Tuning a minibinder against a Nostoc transcriptional regulator

Target, a Nostoc transcriptional regulator (possibly one domain of it): MLEKSRRIPIQRMVKYIDLSKFWTEESDLSIETAHEKTGLNRRTLSSAKKGLLDRCQIDTLFKLKDLASDLAGREVSFDEIFKDDQA

Starting binder, 69 residues: SEVDDLFWRLLRLASENNPKAWPIVIKALEKIEEKLKKAKKEGKSEEEIAKLIEEIKELLKEAIEALES

Structure prediction before any mutation:
């Protein structure tokens, strides 16, 4: 009997905010510097860098998009910073 | 806030609906961002910003209703 592996599936319908395409290990941007630049808390920034941010205030979303644009050197669209967990 | 709750509800609905739902979400976000940036750039008062927030809530509710229909 595999009771834990047979839990009712949770529908994975949430998009994630994911800056990992723009904020890589080769980026010269630490979490601390990003915090100073954006005012966003470090946990939020860390989650977005890892592509694991699944909830935030909408104002935070706009700041993260601006950060991604700075990292990319161009205007980044909202479509580029969301990740489907099934894609 | 109510705006944040509506926004994440919209995202959840778009994830559950058809593939055409995502453009609706993106368009709403673009409109909201533009409205807020313009208001901030023009130095709108807190009362004026509060009225703008009510407009944003209606935008989000309309998008949600469109996905639920």
């Amino acid at each position: 009997m595999l009771e834990k592996s047979r839990r009712i599936p949770i529908q994975r319908m949430v998009k994630y905010i994911d800056l990992s395409k723009f904020w890589t290990e080769e980026s010269d941007l630490s979490i601390e510097t990003a915090h100073e630049k954006t005012g966003l808390n470090r946990r939020t920034l860390s989650s977005a860098k890892k592509g694991l941010l699944d909830r935030c205030q909408i104002d935070t979303l706009f700041k993260l998009k601006d950060l991604a644009s700075d990292l990319a050197g161009r205007e980044v669209s909202f479509d580029e910073i969301f990740k489907d967990d099934q894609a | 806030s109510e705006v944040d709750d509506l926004f994440w509800r919209l995202l959840r609905l778009a994830s559950e609906n058809n593939p055409k739902a995502w453009p609706i979400v993106i368009k709403a976000l673009e409109k909201i961002e533009e409205k807020l940036k313009k208001a901030k750039k023009e130095g709108k008062s807190e009362e004026e910003i509060a009225k703008l927030i009510e407009e944003i809530k209606e935008l989000l509710k309309e998008a949600i209703e469109a996905l639920e229909s």

The site centred on a hydrophobic patch formed by the target's Ile58, Leu61, Phe62, Phe78 and Phe82, bordered by its charged Lys65, Asp66 and Asp79. The binder's first helix lay against the target's Asp54 to Ile58 stretch, while its second crossed the phenylalanines. Every structure and binding outcome here was computed, and none was measured. Each mutant was built on, and compared with, the best design so far, the incumbent.

1. I26N+L29A+E33F changed the second helix. Ile26 had touched the target's Phe78 and Asp79, Leu29 its Ile58, Leu61, Phe78 and Phe82, and Glu33 its Phe62, Phe78 and, through a salt bridge, Lys65. Predicted affinity was far lower. Asn26 hydrogen-bonded to the target's Phe78 backbone, but Ala29 reached only its Phe62 and Phe78, and Phe33 only Phe62. Thinner packing and the missing bridge may both have mattered.

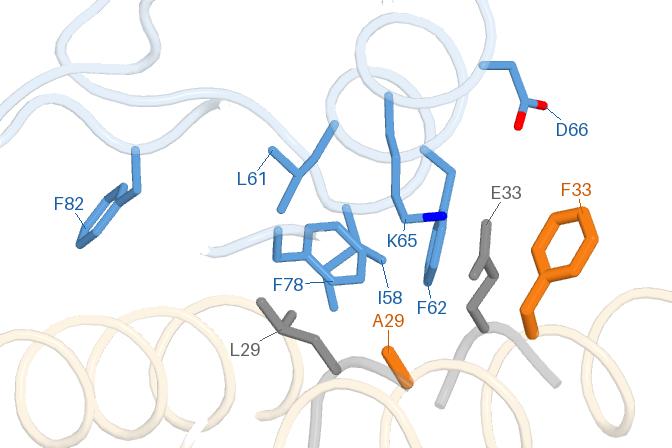
L29A and E33F near target Leu61, Phe62, Lys65 and Phe78, with old side chains gray, new ones orange and target residues blue. Here and below, any dashes link polar atoms that lie close in one sampled model; the text goes by what most predictions agree on, which may be fewer bonds.

2. V3I+F7M+I26V involved both helices. Val3 had grazed the target's Ile58, Phe7 had rested on its Ile58 and Leu61, and Ile26 on its Phe78 and Asp79. Predicted affinity was higher, and this became the incumbent. Ile3 and Met7 both packed against target Ile58, while Val26 drew back from its partners. A snugger fit around Ile58 is plausible, though no mutation was tested alone.

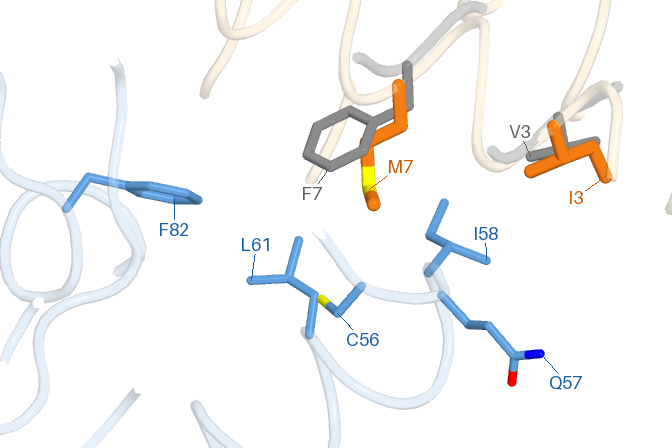
F7M and V3I beside target Gln57, Ile58 and Leu61.

3. L36F enlarged a second-helix leucine that lay on target Phe62. Predicted affinity was essentially unchanged, so Leu36 stayed. The ring kept that contact and added target Asp59, but binder Ile32 lost target Ile58, perhaps cancelling any gain.

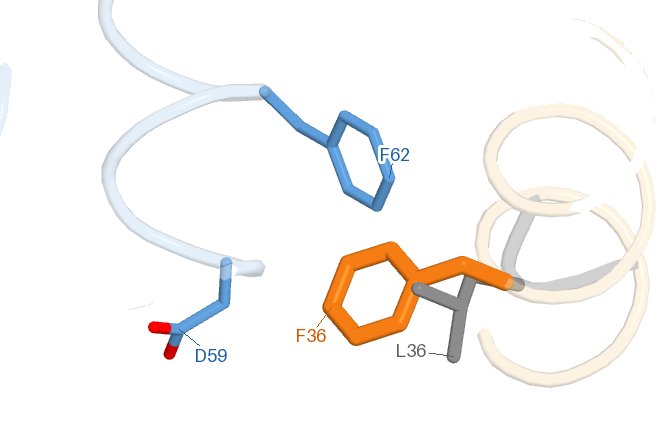
L36F with target Asp59 and Phe62.

4. L29Y replaced the leucine now seated on target Leu61 and Phe78. Predicted affinity fell sharply. Tyr29 touched the same pair, so the contacts don't explain the drop. A bulky ring with a polar hydroxyl may have fitted this hydrophobic spot poorly.

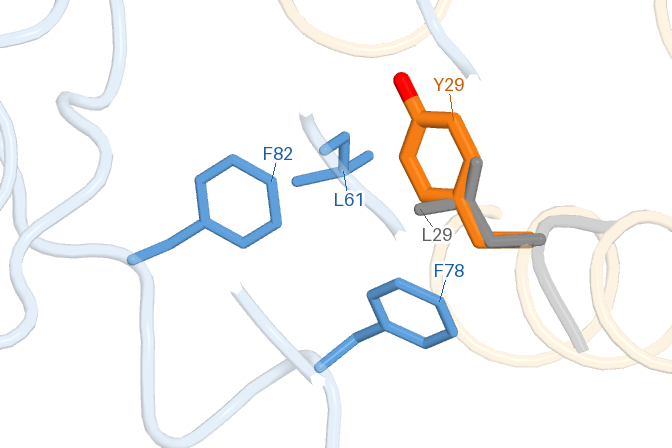
L29Y among target Leu61, Phe78 and Phe82.

5. In R12K+A14R+L36N, Arg12 had hydrogen-bonded to the target's Asp54 backbone, Ala14 had brushed its Lys15, and Leu36 had covered its Phe62. The mutant had much lower predicted affinity. Lys12 found no stable partner, Arg14 met target Lys15, and Asn36 stayed on Phe62. A new salt bridge from binder Lys40 to target Asp59 apparently could not offset the lost hydrogen bond or the polar amide against an aromatic ring.

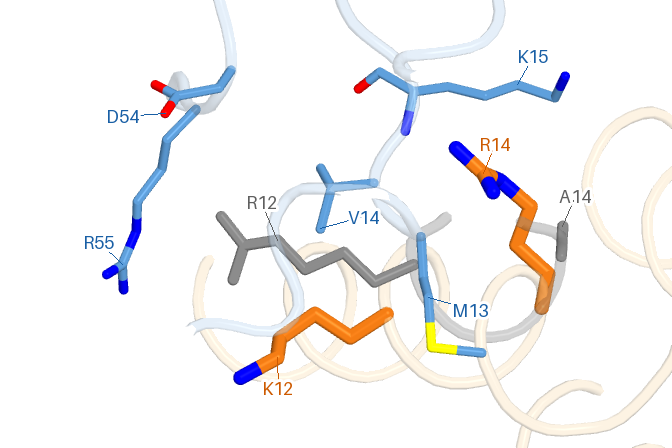
R12K and A14R near target Lys15, Asp54 and Arg55.

6. M7K+W8H+V26A altered Met7, on target Ile58, and Val26, which skimmed target Phe78 and Asp79. It also replaced Trp8, which had spanned the target's Ile17 and Asp54 to Cys56, hydrogen-bonding to the Cys56 backbone. Predicted affinity was far lower, and no binding pose could be trusted. Shrinking the tryptophan and putting a charge beside Ile58 were both possible causes.

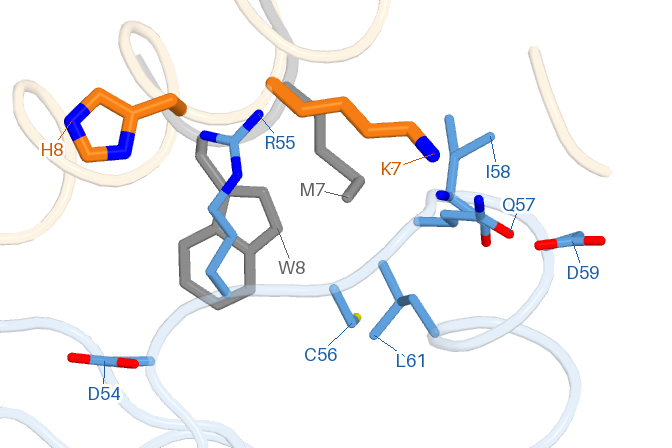
W8H and M7K overlaid on the incumbent's pose, near target Asp54, Cys56 and Ile58.

7. With D5E+A14V+E33L, the residues replaced were Asp5, salt-bridged to target Arg55, Ala14, barely reaching target Lys15, and Glu33, bridged to target Lys65. Predicted affinity went down. The binder shifted, Glu5 hardly reached Arg55, binder Val14 had no steady contact, and Leu33 settled on target Ile58 and Phe62. The new packing probably did not repay two lost salt bridges.

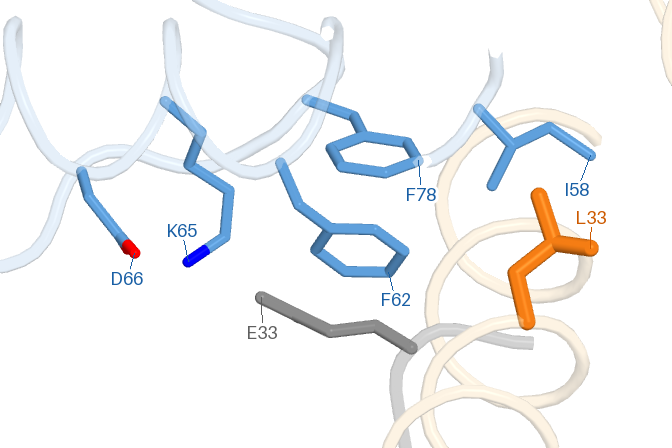
E33L near target Ile58, Phe62 and Lys65.

8. D4E+E30Q+E33Q changed three acids. Asp4 had touched target Gln57 and hydrogen-bonded to the Ile58 backbone, Glu30 had lain on target Phe78, and Glu33 had paired with target Lys65. The result was much lower predicted affinity. Glu4 and Gln30 kept the old contacts, while Gln33 hydrogen-bonded to target Lys65 and Asp66. Neutral hydrogen bonds may have been a poor substitute for a charge pair.

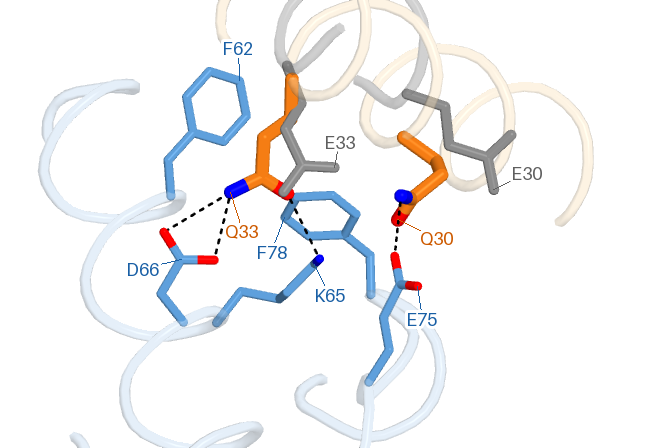
E33Q and E30Q with target Lys65, Asp66 and Phe78.

9. E33S, on its own, shortened the glutamate that lay across target Phe62 and Phe78, bridging to Lys65 and sitting near Asp66. Predicted affinity dropped steeply. Ser33 still touched both rings but reached neither charged residue, and binder Ile32 lost target Ile58. This suggested that the salt bridge outweighed any repulsion from Asp66.

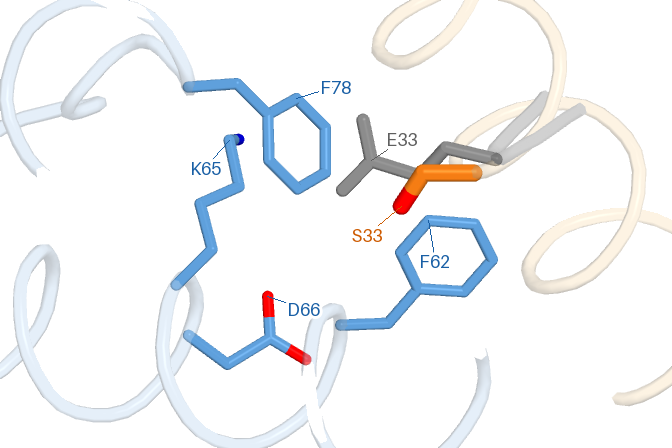
E33S beside target Phe62, Lys65, Asp66 and Phe78.

10. D4E+L36V+K37S covered Asp4, bonded to the target's Ile58 backbone, Leu36, on its Phe62, and Lys37, near its like-charged Lys65. Predicted affinity was lower. Glu4 lay along target Arg55 to Gln57 without the hydrogen bond, Val36 stayed on Phe62, and Ser37 had no regular partner. Glu4 had kept that bond in mutant 8, so its loss was not inevitable with glutamate.

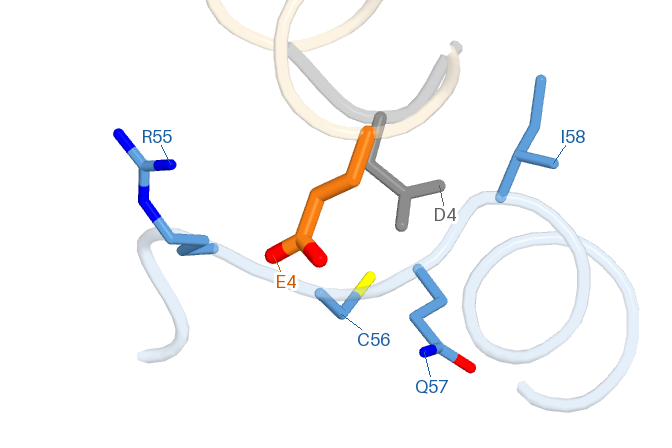
D4E alongside target Arg55 to Ile58.

11. L29F revisited the leucine on target Leu61 and Phe78. Predicted affinity declined, although Phe29 kept both contacts and added target Phe82. Together with the larger loss for tyrosine, this suggested that a ring fitted less well than leucine and that a hydroxyl made matters worse.

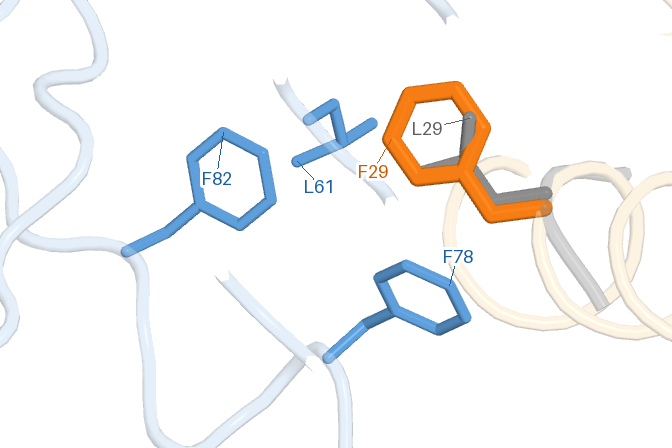
L29F among target Leu61, Phe78 and Phe82.

12. Before D4N+S15E+I32D, Asp4 had bonded to the target's Ile58 backbone, Ser15 had touched its Met13, and Ile32 had packed on its Ile58 and Phe62. Predicted affinity came out lower. Asn4 preserved the hydrogen bond, Glu15 bridged to target Lys15 but approached target Asp85, and Asp32 retained only Phe62. Placing an acid on the hydrophobic patch was one likely cost.

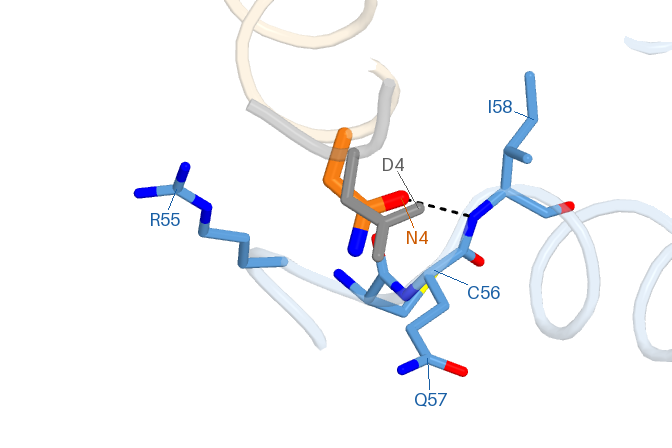
D4N beside target Gln57 and Ile58.

13. D4Y changed only the aspartate that touched target Gln57 and bonded to the Ile58 backbone. This gave lower predicted affinity. Tyr4 lay on target Arg55 and Cys56 without that bond, and binder Asp5 lost its bridge to Arg55. The ring seemed to disrupt two polar links at once.

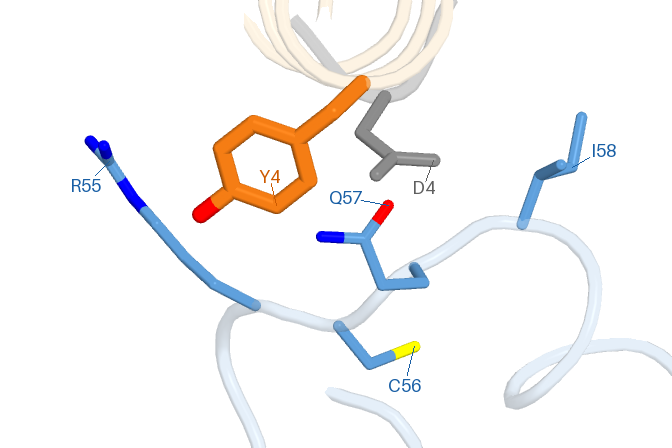
D4Y alongside target Arg55 to Ile58.

14. W8G+E33F+K37L replaced Trp8, spread over target Ile17 and Asp54 to Cys56, along with Glu33 and Lys37, both near target Lys65. Predicted affinity was much lower, with no reliable pose. Glycine removes the whole indole and tends to destabilize helices, but the loss of Glu33's salt bridge could also have contributed.

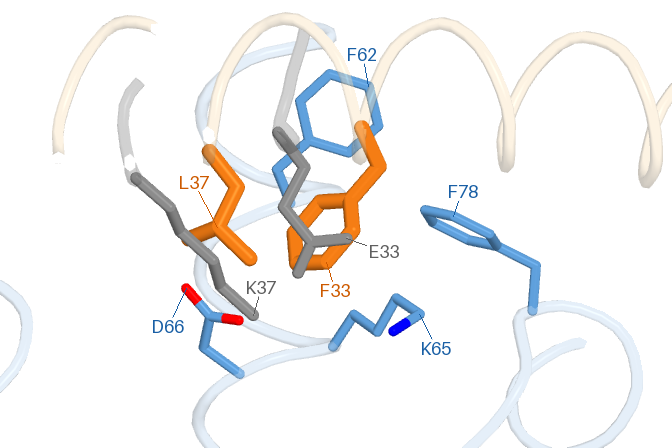
E33F and K37L near target Phe62, Lys65 and Asp66.

15. In I3Q+L11Y+E33R, Ile3 had been on target Ile58, Leu11 on target Lys15 and Phe82, and Glu33 bridged to target Lys65. Predicted affinity was far lower. Gln3 remained on Ile58, Tyr11 left Phe82 and bonded to the Lys15 backbone, and Arg33 bridged to target Asp66 and Glu75. The pose moved, costing binder Trp8 its hydrogen bond and Asp5 its salt bridge, so disruption along the first helix was a plausible cause.

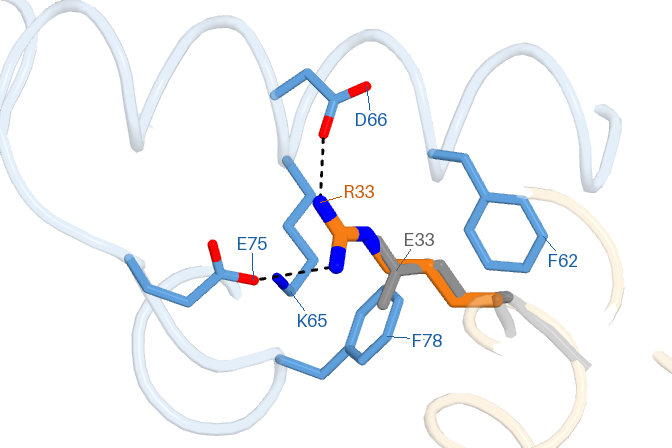
E33R with target Lys65, Asp66 and Glu75.

16. E33R alone reversed the charge of the glutamate that paired with target Lys65 and sat near target Asp66. Predicted affinity rose, making this the new incumbent. Arg33 stayed on target Phe62 and bridged to Asp66, despite the nearby Lys65. Binder Met7 also gained target Leu61, and Val26 gained target Phe78. A long charged side chain could apparently use either partner, and mutant 15 had probably suffered from its other mutations.

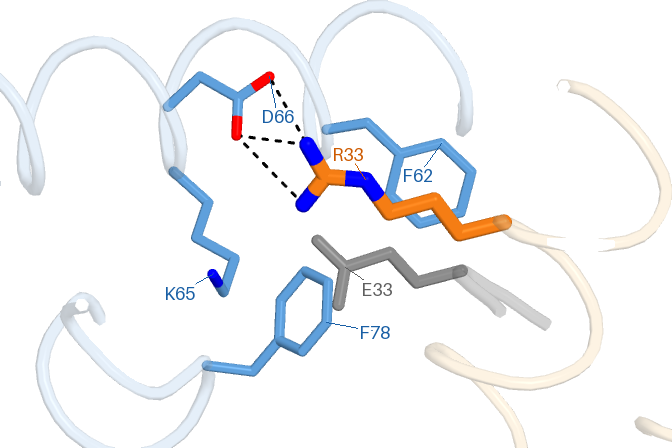
E33R beside target Phe62, Lys65 and Asp66.

17. N18P+W22F+K31R changed Trp22, which rested on target Asp79 and Phe82, plus loop residue Asn18 and second-helix Lys31, neither of which had a steady contact. Predicted affinity fell a long way. Pro18 met the target's Arg12, Phe22 moved to the target's Val14, and Arg31 remained unengaged. Leaving Asp79 and Phe82 was a likely cost.

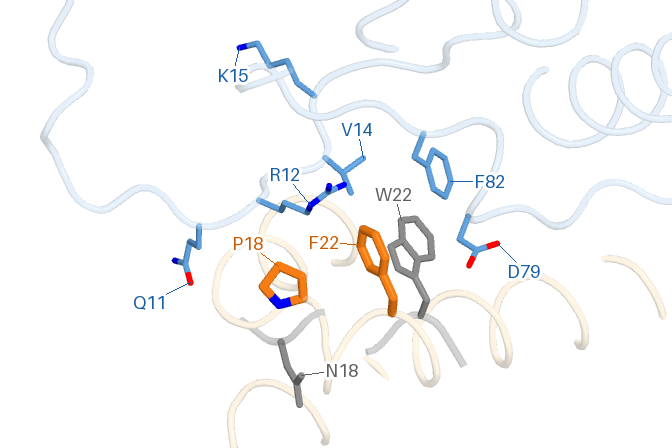
W22F and N18P near target Arg12, Val14, Asp79 and Phe82.

18. W22F singled out that tryptophan on target Asp79 and Phe82. Predicted affinity was far lower. Phe22 kept both partners and added target Lys15, so the contacts offer little explanation. The larger indole may have filled the space better, and this mutation could account for much of the loss in mutant 17.

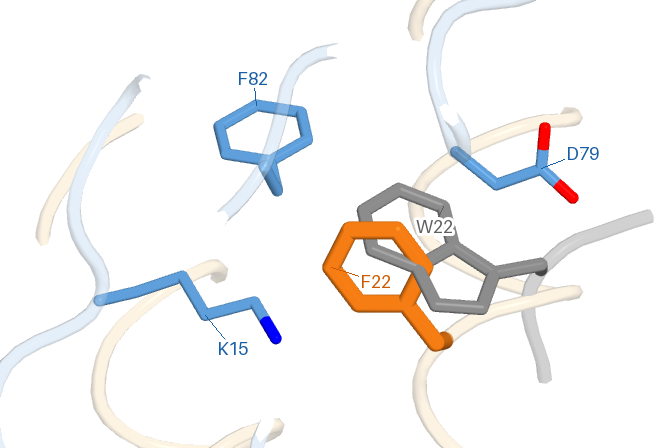
W22F with target Lys15, Asp79 and Phe82.

The best design was mutant 16, carrying V3I+F7M+I26V+E33R. Its modelled interface was confident, and its predicted affinity was far higher than that of the starting binder.

Final binder: SEIDDLMWRLLRLASENNPKAWPIVVKALEKIREKLKKAKKEGKSEEEIAKLIEEIKELLKEAIEALES

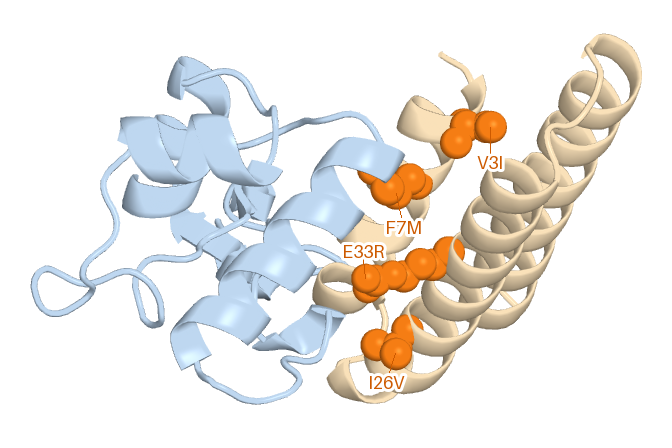
The final complex, with the target pale blue, the binder pale orange and side chains that differ from the start as orange spheres.

For this target, the predictions favored hydrophobic cover of the central patch: binder Ile3, Met7 and Ile32 around target Ile58, Leu11 on target Phe82, and Leu29 on target Leu61 and Phe78. Single mutations supported leucine over aromatic rings at binder position 29 and tryptophan over phenylalanine at 22, while 36 accepted leucine or phenylalanine against target Phe62.

At the rim, they favored a long charged residue at binder position 33, with arginine pairing to target Asp66 ahead of glutamate pairing to target Lys65. On the first helix, Asp4 and Trp8 bonded to the target's backbone and Asp5 bridged to its Arg55, although Asp5 and Trp8 were only ever changed alongside other residues. The predictions argued against tyrosine at binder position 4, serine at 33 and, less directly, polar side chains on the hydrophobic patch. Extra contacts alone did not reliably raise predicted affinity.